Mutational analysis of a minibinder against a Heteroderinae BTB domain-containing protein

The binder covered a largely hydrophobic surface in the C-terminal part of its target, a BTB domain-containing protein from Heteroderinae. This surface comprised several helices and a connecting loop, with charged side chains among the nonpolar ones. The 63-residue binder met it with two helices. All structures and binding effects below are model predictions, and experiments might show otherwise.

Target sequence: MSKSASSLERMKHLLDTGIGADVHFLVGGGDEKELLPAHKVILMAASDVFAAMFPFDEENAKSAAAGTAKEVKPVEVPDVEAGAFKVMLSFIYADDLSGLNGDNAVVVLYAAKIYEVAGLIKACVDFPIWKLNNVFFALDRARFLEEEVLLLIN

Starting binder: MSKYEILEELRKQIARAEEIKDRLIEAYENEDDPDAEEEIEELEKQANEAFRKIKLLIVEAYS

A model of the two together, with the target as the first chain:
């Protein structure tokens, strides 16, 4: 990719290639787990939750950067769909909402709320869910999140 | 709202959205009827309202 590309295009390139990644997320549950590379400094700029998280992970990242034999453990995120996490990353890196749709707005909202990505929370709340095909998929995801809220109580 | 009250309202709005889905399916089966177009528009508005409430309840649950 040309270095003359816009800054947003260059940020998206970092996300897409994982060049210089210093953290990995193991996202999703069951057979749908995905390992996603990311860049701590970019995440910290967008989210107070990530900013608070990474002082505690710094020692593992230093070991990986030093090329030690020790395994660098990914950050596990089992309750967020990998697709929703990817939409959140695209928003953080490049203000890219192209992956947001009526099928996934509820679970992208969940991810955005967990990591307190305020611009994405607003985008998801304002995103219309009204066409029948979206209602089918959005309902399935809403029922899943109802169970997650139940776990908060219990 | 307490977490318990949020869960009860969330269940209510999910049930409402399920009912709206069923009515949308029926309305689309009768789309030749001119009245079906108005019903579909109203049901779509109601669906968006129900999902907006669901989304706001999720935000509140994790506040």
């Amino acid at each position: 990719m040309s270095k003359s590309a816009s800054s947003l295009e260059r940020m998206k390139h970092l996300l897409d290639t994982g060049i210089g990644a210093d953290v990995h997320f193991l996202v999703g549950g069951g057979d749908e787990k995905e390992l996603l590379p990311a860049h701590k400094v970019i995440l910290m700029a967008a989210s107070d939750v990530f900013a608070a998280m990474f002082p505690f992970d710094e020692e593992n990242a230093k070991s990986a950067a030093a090329g030690t034999a020790k395994e660098v453990k990914p950050v596990e995120v089992p309750d967020v769909e990998a697709g929703a996490f990817k939409v959140m990353l695209s928003f953080i890196y490049a203000d890219d909402l192209s992956g947001l749709n009526g099928d996934n707005a509820v679970v992208v909202l969940y991810a955005a709320k967990i990591y307190e990505v305020a611009g994405l929370i607003k985008a998801c709340v304002d995103f219309p869910i009204w066409k029948l095909n979206n209602v089918f998929f959005a309902l399935d995801r809403a029922r899943f999140l109802e169970e997650e809220v139940l776990l908060l109580i219990n | 709202m307490s977490k318990y009250e949020i869960l009860e309202e969330l269940r209510k709005q999910i049930a409402r959205a399920e009912e709206i889905k069923d009515r949308l399916i029926e309305a689309y089966e009768n789309e030749d009827d001119p009245d079906a177009e108005e019903e579909i528009e109203e049901l779509e508005k109601q669906a968006n309202e129900a999902f907006r409430k669901i989304k706001l309840l999720i935000v509140e649950a994790y506040s």

Residues numbered up to 63 are the binder's, and those above 100 are the target's. Each variant was made from, and compared with, the current lead, initially the starting binder.

Variant 1. K3E and I25P were combined in the first helix, where K3 lay against target L152 and I153, and I25 against L132 and F136. The predicted effect was strongly negative, and no reliable complex emerged. Proline probably disrupted the helix, although the charge reversal may also have contributed.

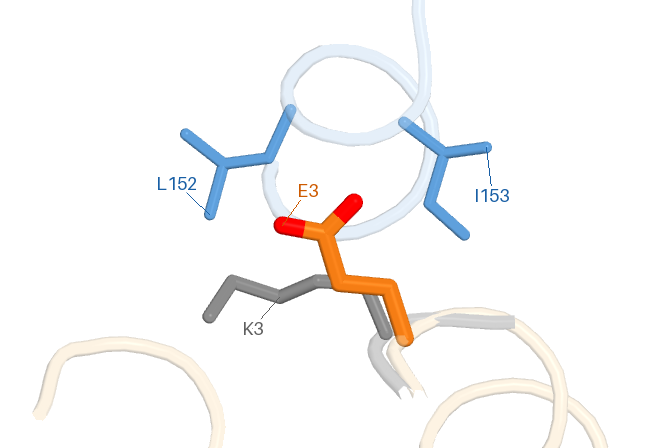
K3E near target L152 and I153, with the old side chain in gray, the new one in orange and target residues in blue. The close-ups each come from a single predicted structure, whose polar contacts are dashed; a bond that most other predictions lack is treated as absent in the text.

Variant 2. A61R enlarged a second-helix alanine that touched target V149. Computed binding went down sharply, leaving the binder without a dependable placement. A long, charged side chain may not have fitted this close, hydrophobic contact.

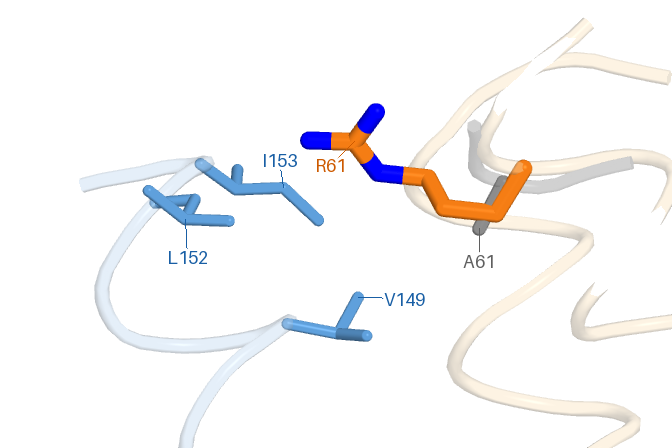
A61R with target V149, L152 and I153.

Variant 3. K3A was paired with K55E. Besides the contacts of K3 with target L152 and I153, this put in play those of K55, which lay along L109, V125 and I129 and hydrogen-bonded to the backbone of C124, V125 and F127. The result was a large predicted loss, with the binding mode unresolved. Glutamate cannot donate hydrogen bonds to backbone carbonyls as lysine does, a plausible cause, but neither mutation was tested alone.

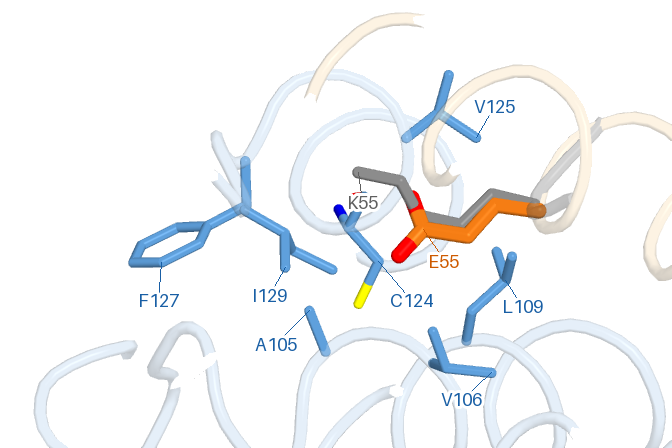
K55E, with the variant laid onto the earlier design's pose, among target L109, C124, V125, F127 and I129.

Variant 4. S63L replaced the binder's last residue, which only grazed target K113. The variant underperformed badly in silico and could not be docked with confidence. So slight an original contact did not explain this.

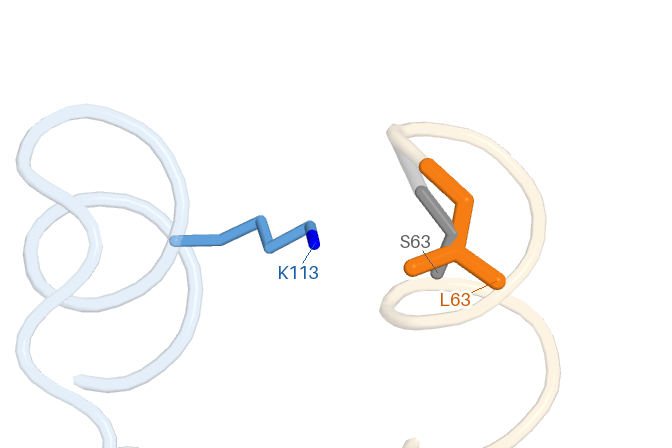
S63L beside target K113.

Variant 5. F51Y added a hydroxyl to a second-helix ring nestled among target I129, V135, A138 and L139. Predicted affinity decreased steeply, and no trustworthy pose remained. The pocket probably offered neither room nor a polar partner for the hydroxyl.

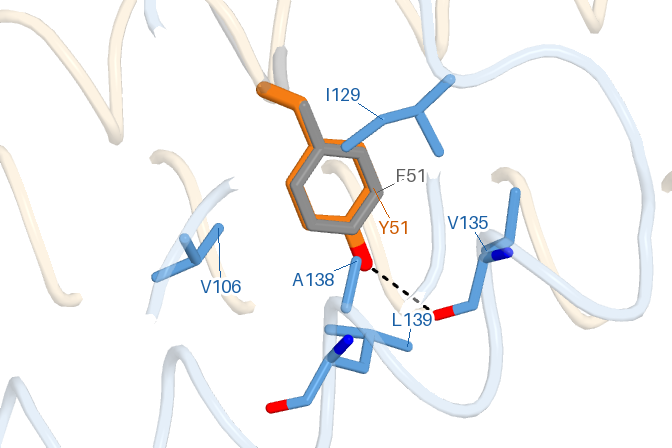
F51Y among target V106, I129, V135, A138 and L139.

Variant 6. I25V trimmed one carbon from the side chain facing target L132 and F136. Computed binding went up, and this variant became the current lead. Valine kept both hydrophobic contacts, so the contacts alone did not account for the improvement.

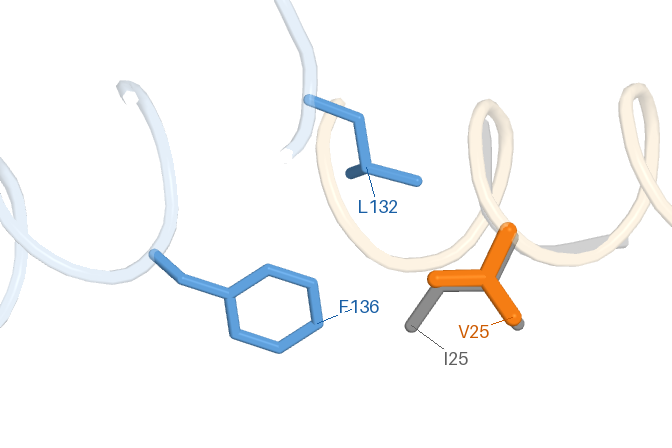
I25V against target L132 and F136.

Variant 7. N48M and V59Y changed the second helix. N48 touched target P128 and made two hydrogen bonds to the backbone of I129, while V59 had started out against L109 and K113. A large predicted loss followed, with no convincing complex. Removal of the asparagine amide, the bulk of tyrosine, or both could have been responsible.

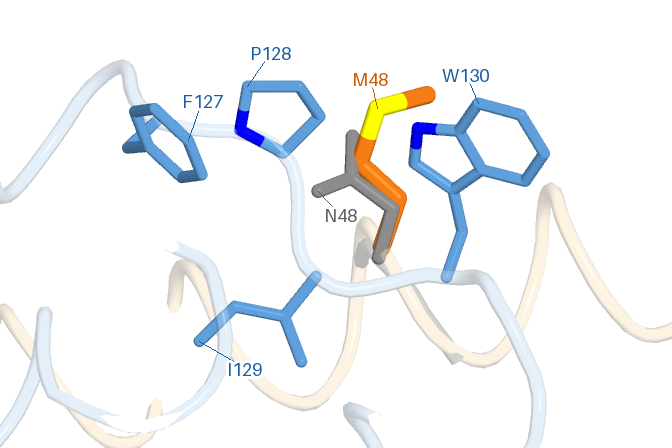
N48M beside target F127, P128, I129 and W130.

Variant 8. F51L and A61N altered the ring in the target's I129, V135, A138 and L139 pocket and the alanine next to V149. The predicted effect was strongly negative, and the binder's position became uncertain. Leucine may have underfilled the pocket, and asparagine may have been too large or polar, but their effects were not separated.

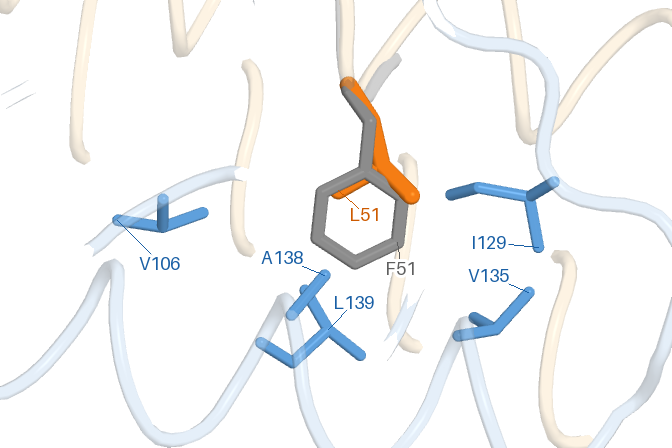
F51L among target V106, I129, V135, A138 and L139.

Variant 9. F51P placed proline at the same pocket-facing position. Computed binding went down heavily, without a credible pose. The mutation removed the aromatic ring and probably distorted the second helix as well.

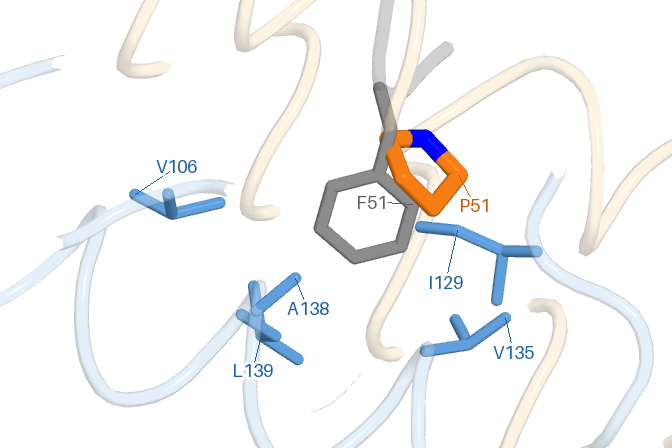
F51P with target V106, I129, V135, A138 and L139.

Variant 10. F51L was combined with R52Y. Next to the pocket-filling F51, R52 formed a salt bridge with target D126 and a hydrogen bond to the V125 backbone. Predicted affinity decreased greatly. L51 no longer reached L139, and Y52 rested against V125 without either polar bond. Elsewhere, binder E18 gained contact with L139, but L10 lost V149 and N48 lost its main-chain bond to I129. Either mutation could have loosened the fit.

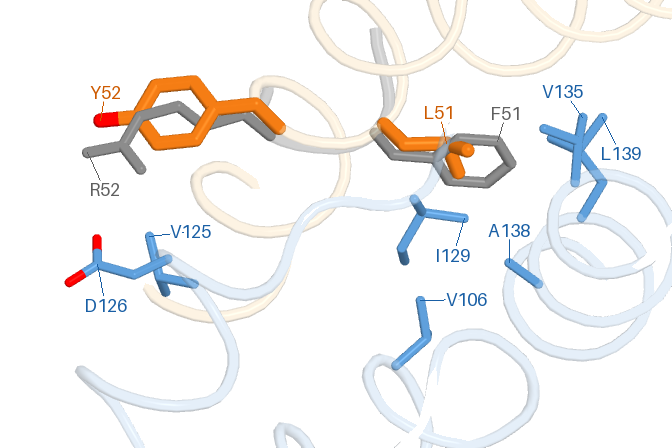
F51L and R52Y with target V125, D126, I129, V135, A138 and L139.

Variant 11. L7A shortened a first-helix leucine that contacted target V149, L150 and I153. It underperformed in silico. Alanine reached only L150, and binder R11 no longer packed against E146, suggesting that leucine's bulk helped seat this end of the helix.

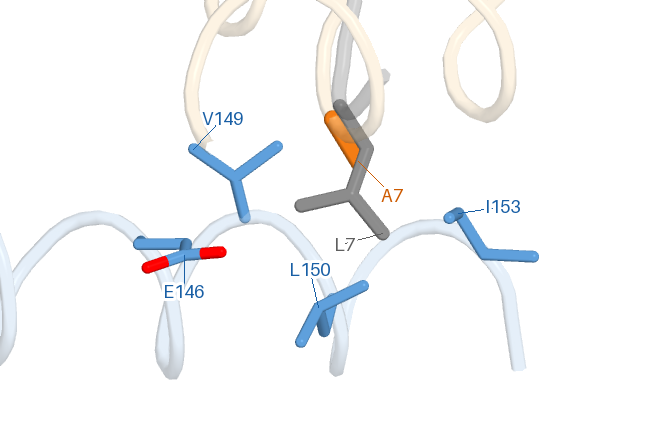
L7A near target E146, V149, L150 and I153.

Variant 12. Y62E replaced a ring near the end of the second helix that touched target Y110, K113, I114, V149 and L152. The predicted loss was large, and no well-defined complex was obtained. A carboxylate probably could not substitute for aromatic packing in this mostly nonpolar site, even with K113 nearby.

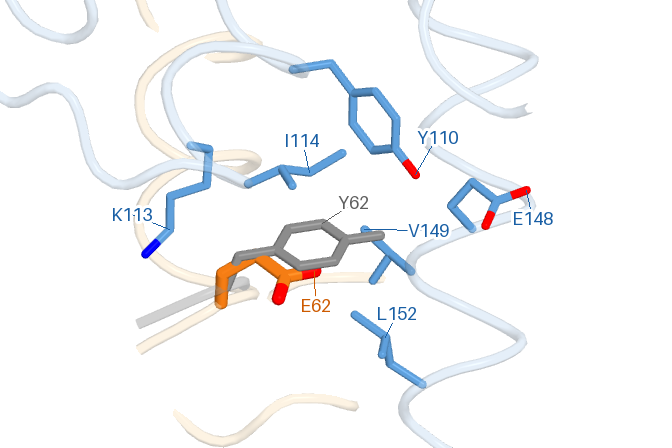
Y62E among target Y110, K113, I114, E148, V149 and L152.

Variant 13. N48L, on its own, replaced the asparagine that touched target P128 and bonded to the I129 backbone. Computed binding went down markedly. Leucine contacted P128 and W130, but both hydrogen bonds disappeared. As with the methionine variant, nonpolar contact apparently could not make up for the amide.

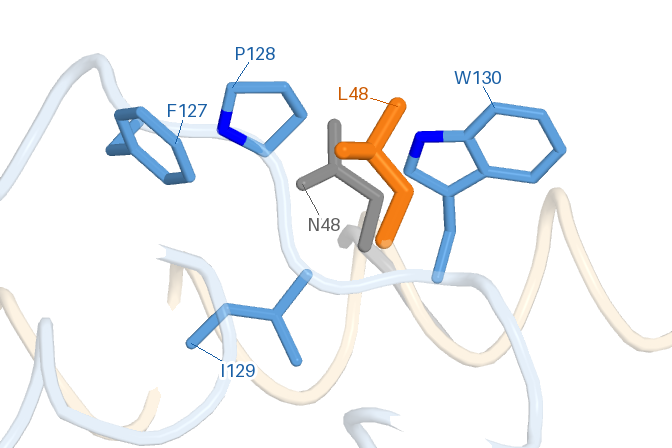
N48L beside target F127, P128, I129 and W130.

Variant 14. L56I moved the branch point of a side chain resting against target V125. The predicted effect was strongly negative. Isoleucine made only marginal contact with V125, perhaps because branching near the backbone reduced its reach, though this seemed a small change for so large a loss.

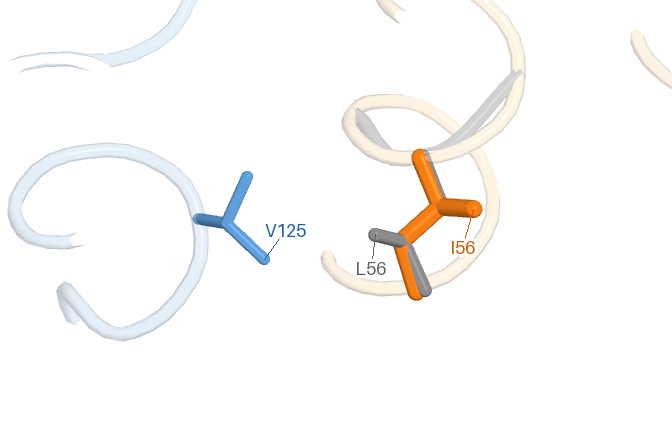
L56I next to target V125.

Variant 15. E18L replaced the first-helix glutamate that formed a salt bridge with target R143. Predicted affinity decreased substantially. Leucine picked up a contact with L139, which apparently did not compensate for the missing charge pair.

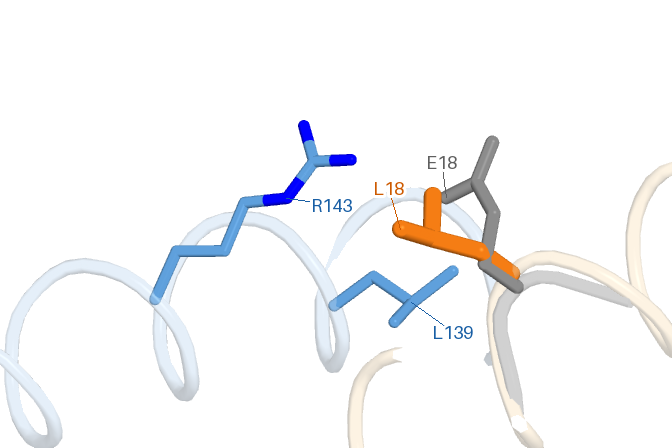
E18L with target L139 and R143.

Variant 16. Y62F removed the hydroxyl from the ring contacting target Y110, K113, I114, V149 and L152. It outperformed the current lead in silico and took its place, with I25V retained. Phenylalanine kept Y110, V149 and L152, left K113 and I114, and reached E148. The less polar ring may have settled more favorably against the target's C-terminal helix.

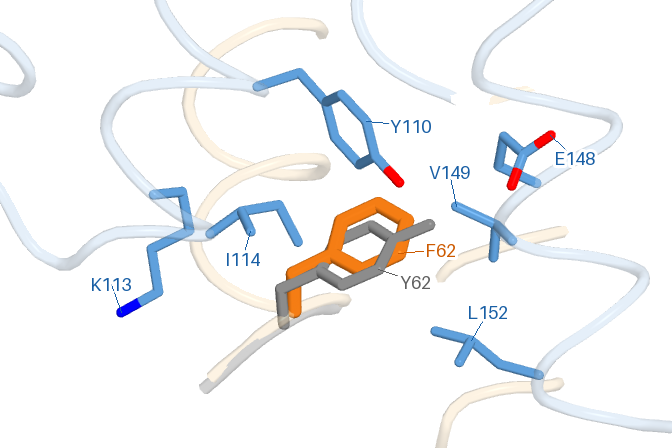
Y62F among target Y110, K113, I114, E148, V149 and L152.

Variant 17. Y4R and E44Q changed one residue in each helix: Y4 had only brushed target I153, and E44 lay against W130. The pair gave a predicted gain and was carried into the current lead. R4 made fuller contact with I153, and Q44 remained against W130. The added packing or the more positive net charge may have helped, but neither mutation could be credited individually.

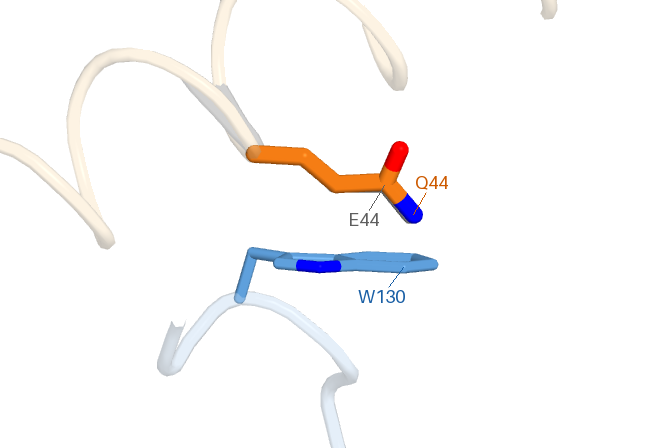
E44Q beside target W130.

Variant 18. K21R exchanged one basic residue for another alongside target V135, F136 and L139. Computed binding was essentially unchanged, and the mutation was not kept. Arginine preserved all three contacts, while binder E18 gained L139 and I14 lost E146. Either long side chain seemed able to cover this patch.

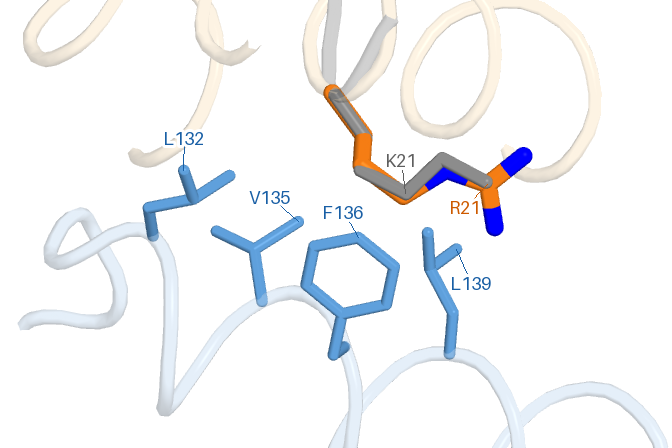
K21R with target L132, V135, F136 and L139.

The best design overall was variant 17, carrying Y4R, I25V, E44Q and Y62F. It showed a large predicted gain over the starting binder and a confidently modelled interface.

Final binder: MSKREILEELRKQIARAEEIKDRLVEAYENEDDPDAEEEIEELQKQANEAFRKIKLLIVEAFS

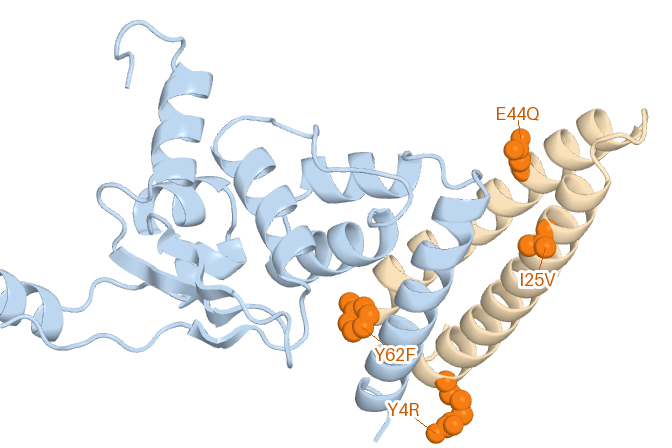
The final complex, with the target in pale blue, the binder in pale orange and side chains that differ from the start as orange spheres.

Against this target, the predictions favored closely fitted nonpolar side chains: phenylalanine at binder position 51 in the I129, V135, A138 and L139 pocket, phenylalanine at 62 by Y110, V149 and L152, leucine at 7 and 56, valine at 25, and a small alanine at 61. They also favored polar partners for the target's exposed backbone and charges, namely N48 for the I129 main chain and E18 for R143. K55 at the C124 to F127 backbone and R52 at D126 appeared worth keeping, although both were changed only in double mutants. R4 and Q44 were favored as a pair, and position 21 accepted lysine or arginine. The predictions argued against proline within the helices, a hydroxyl at 51, charged residues at 61 or 62, leucine at 63, and trading hydrogen bonds or salt bridges for hydrophobic contact.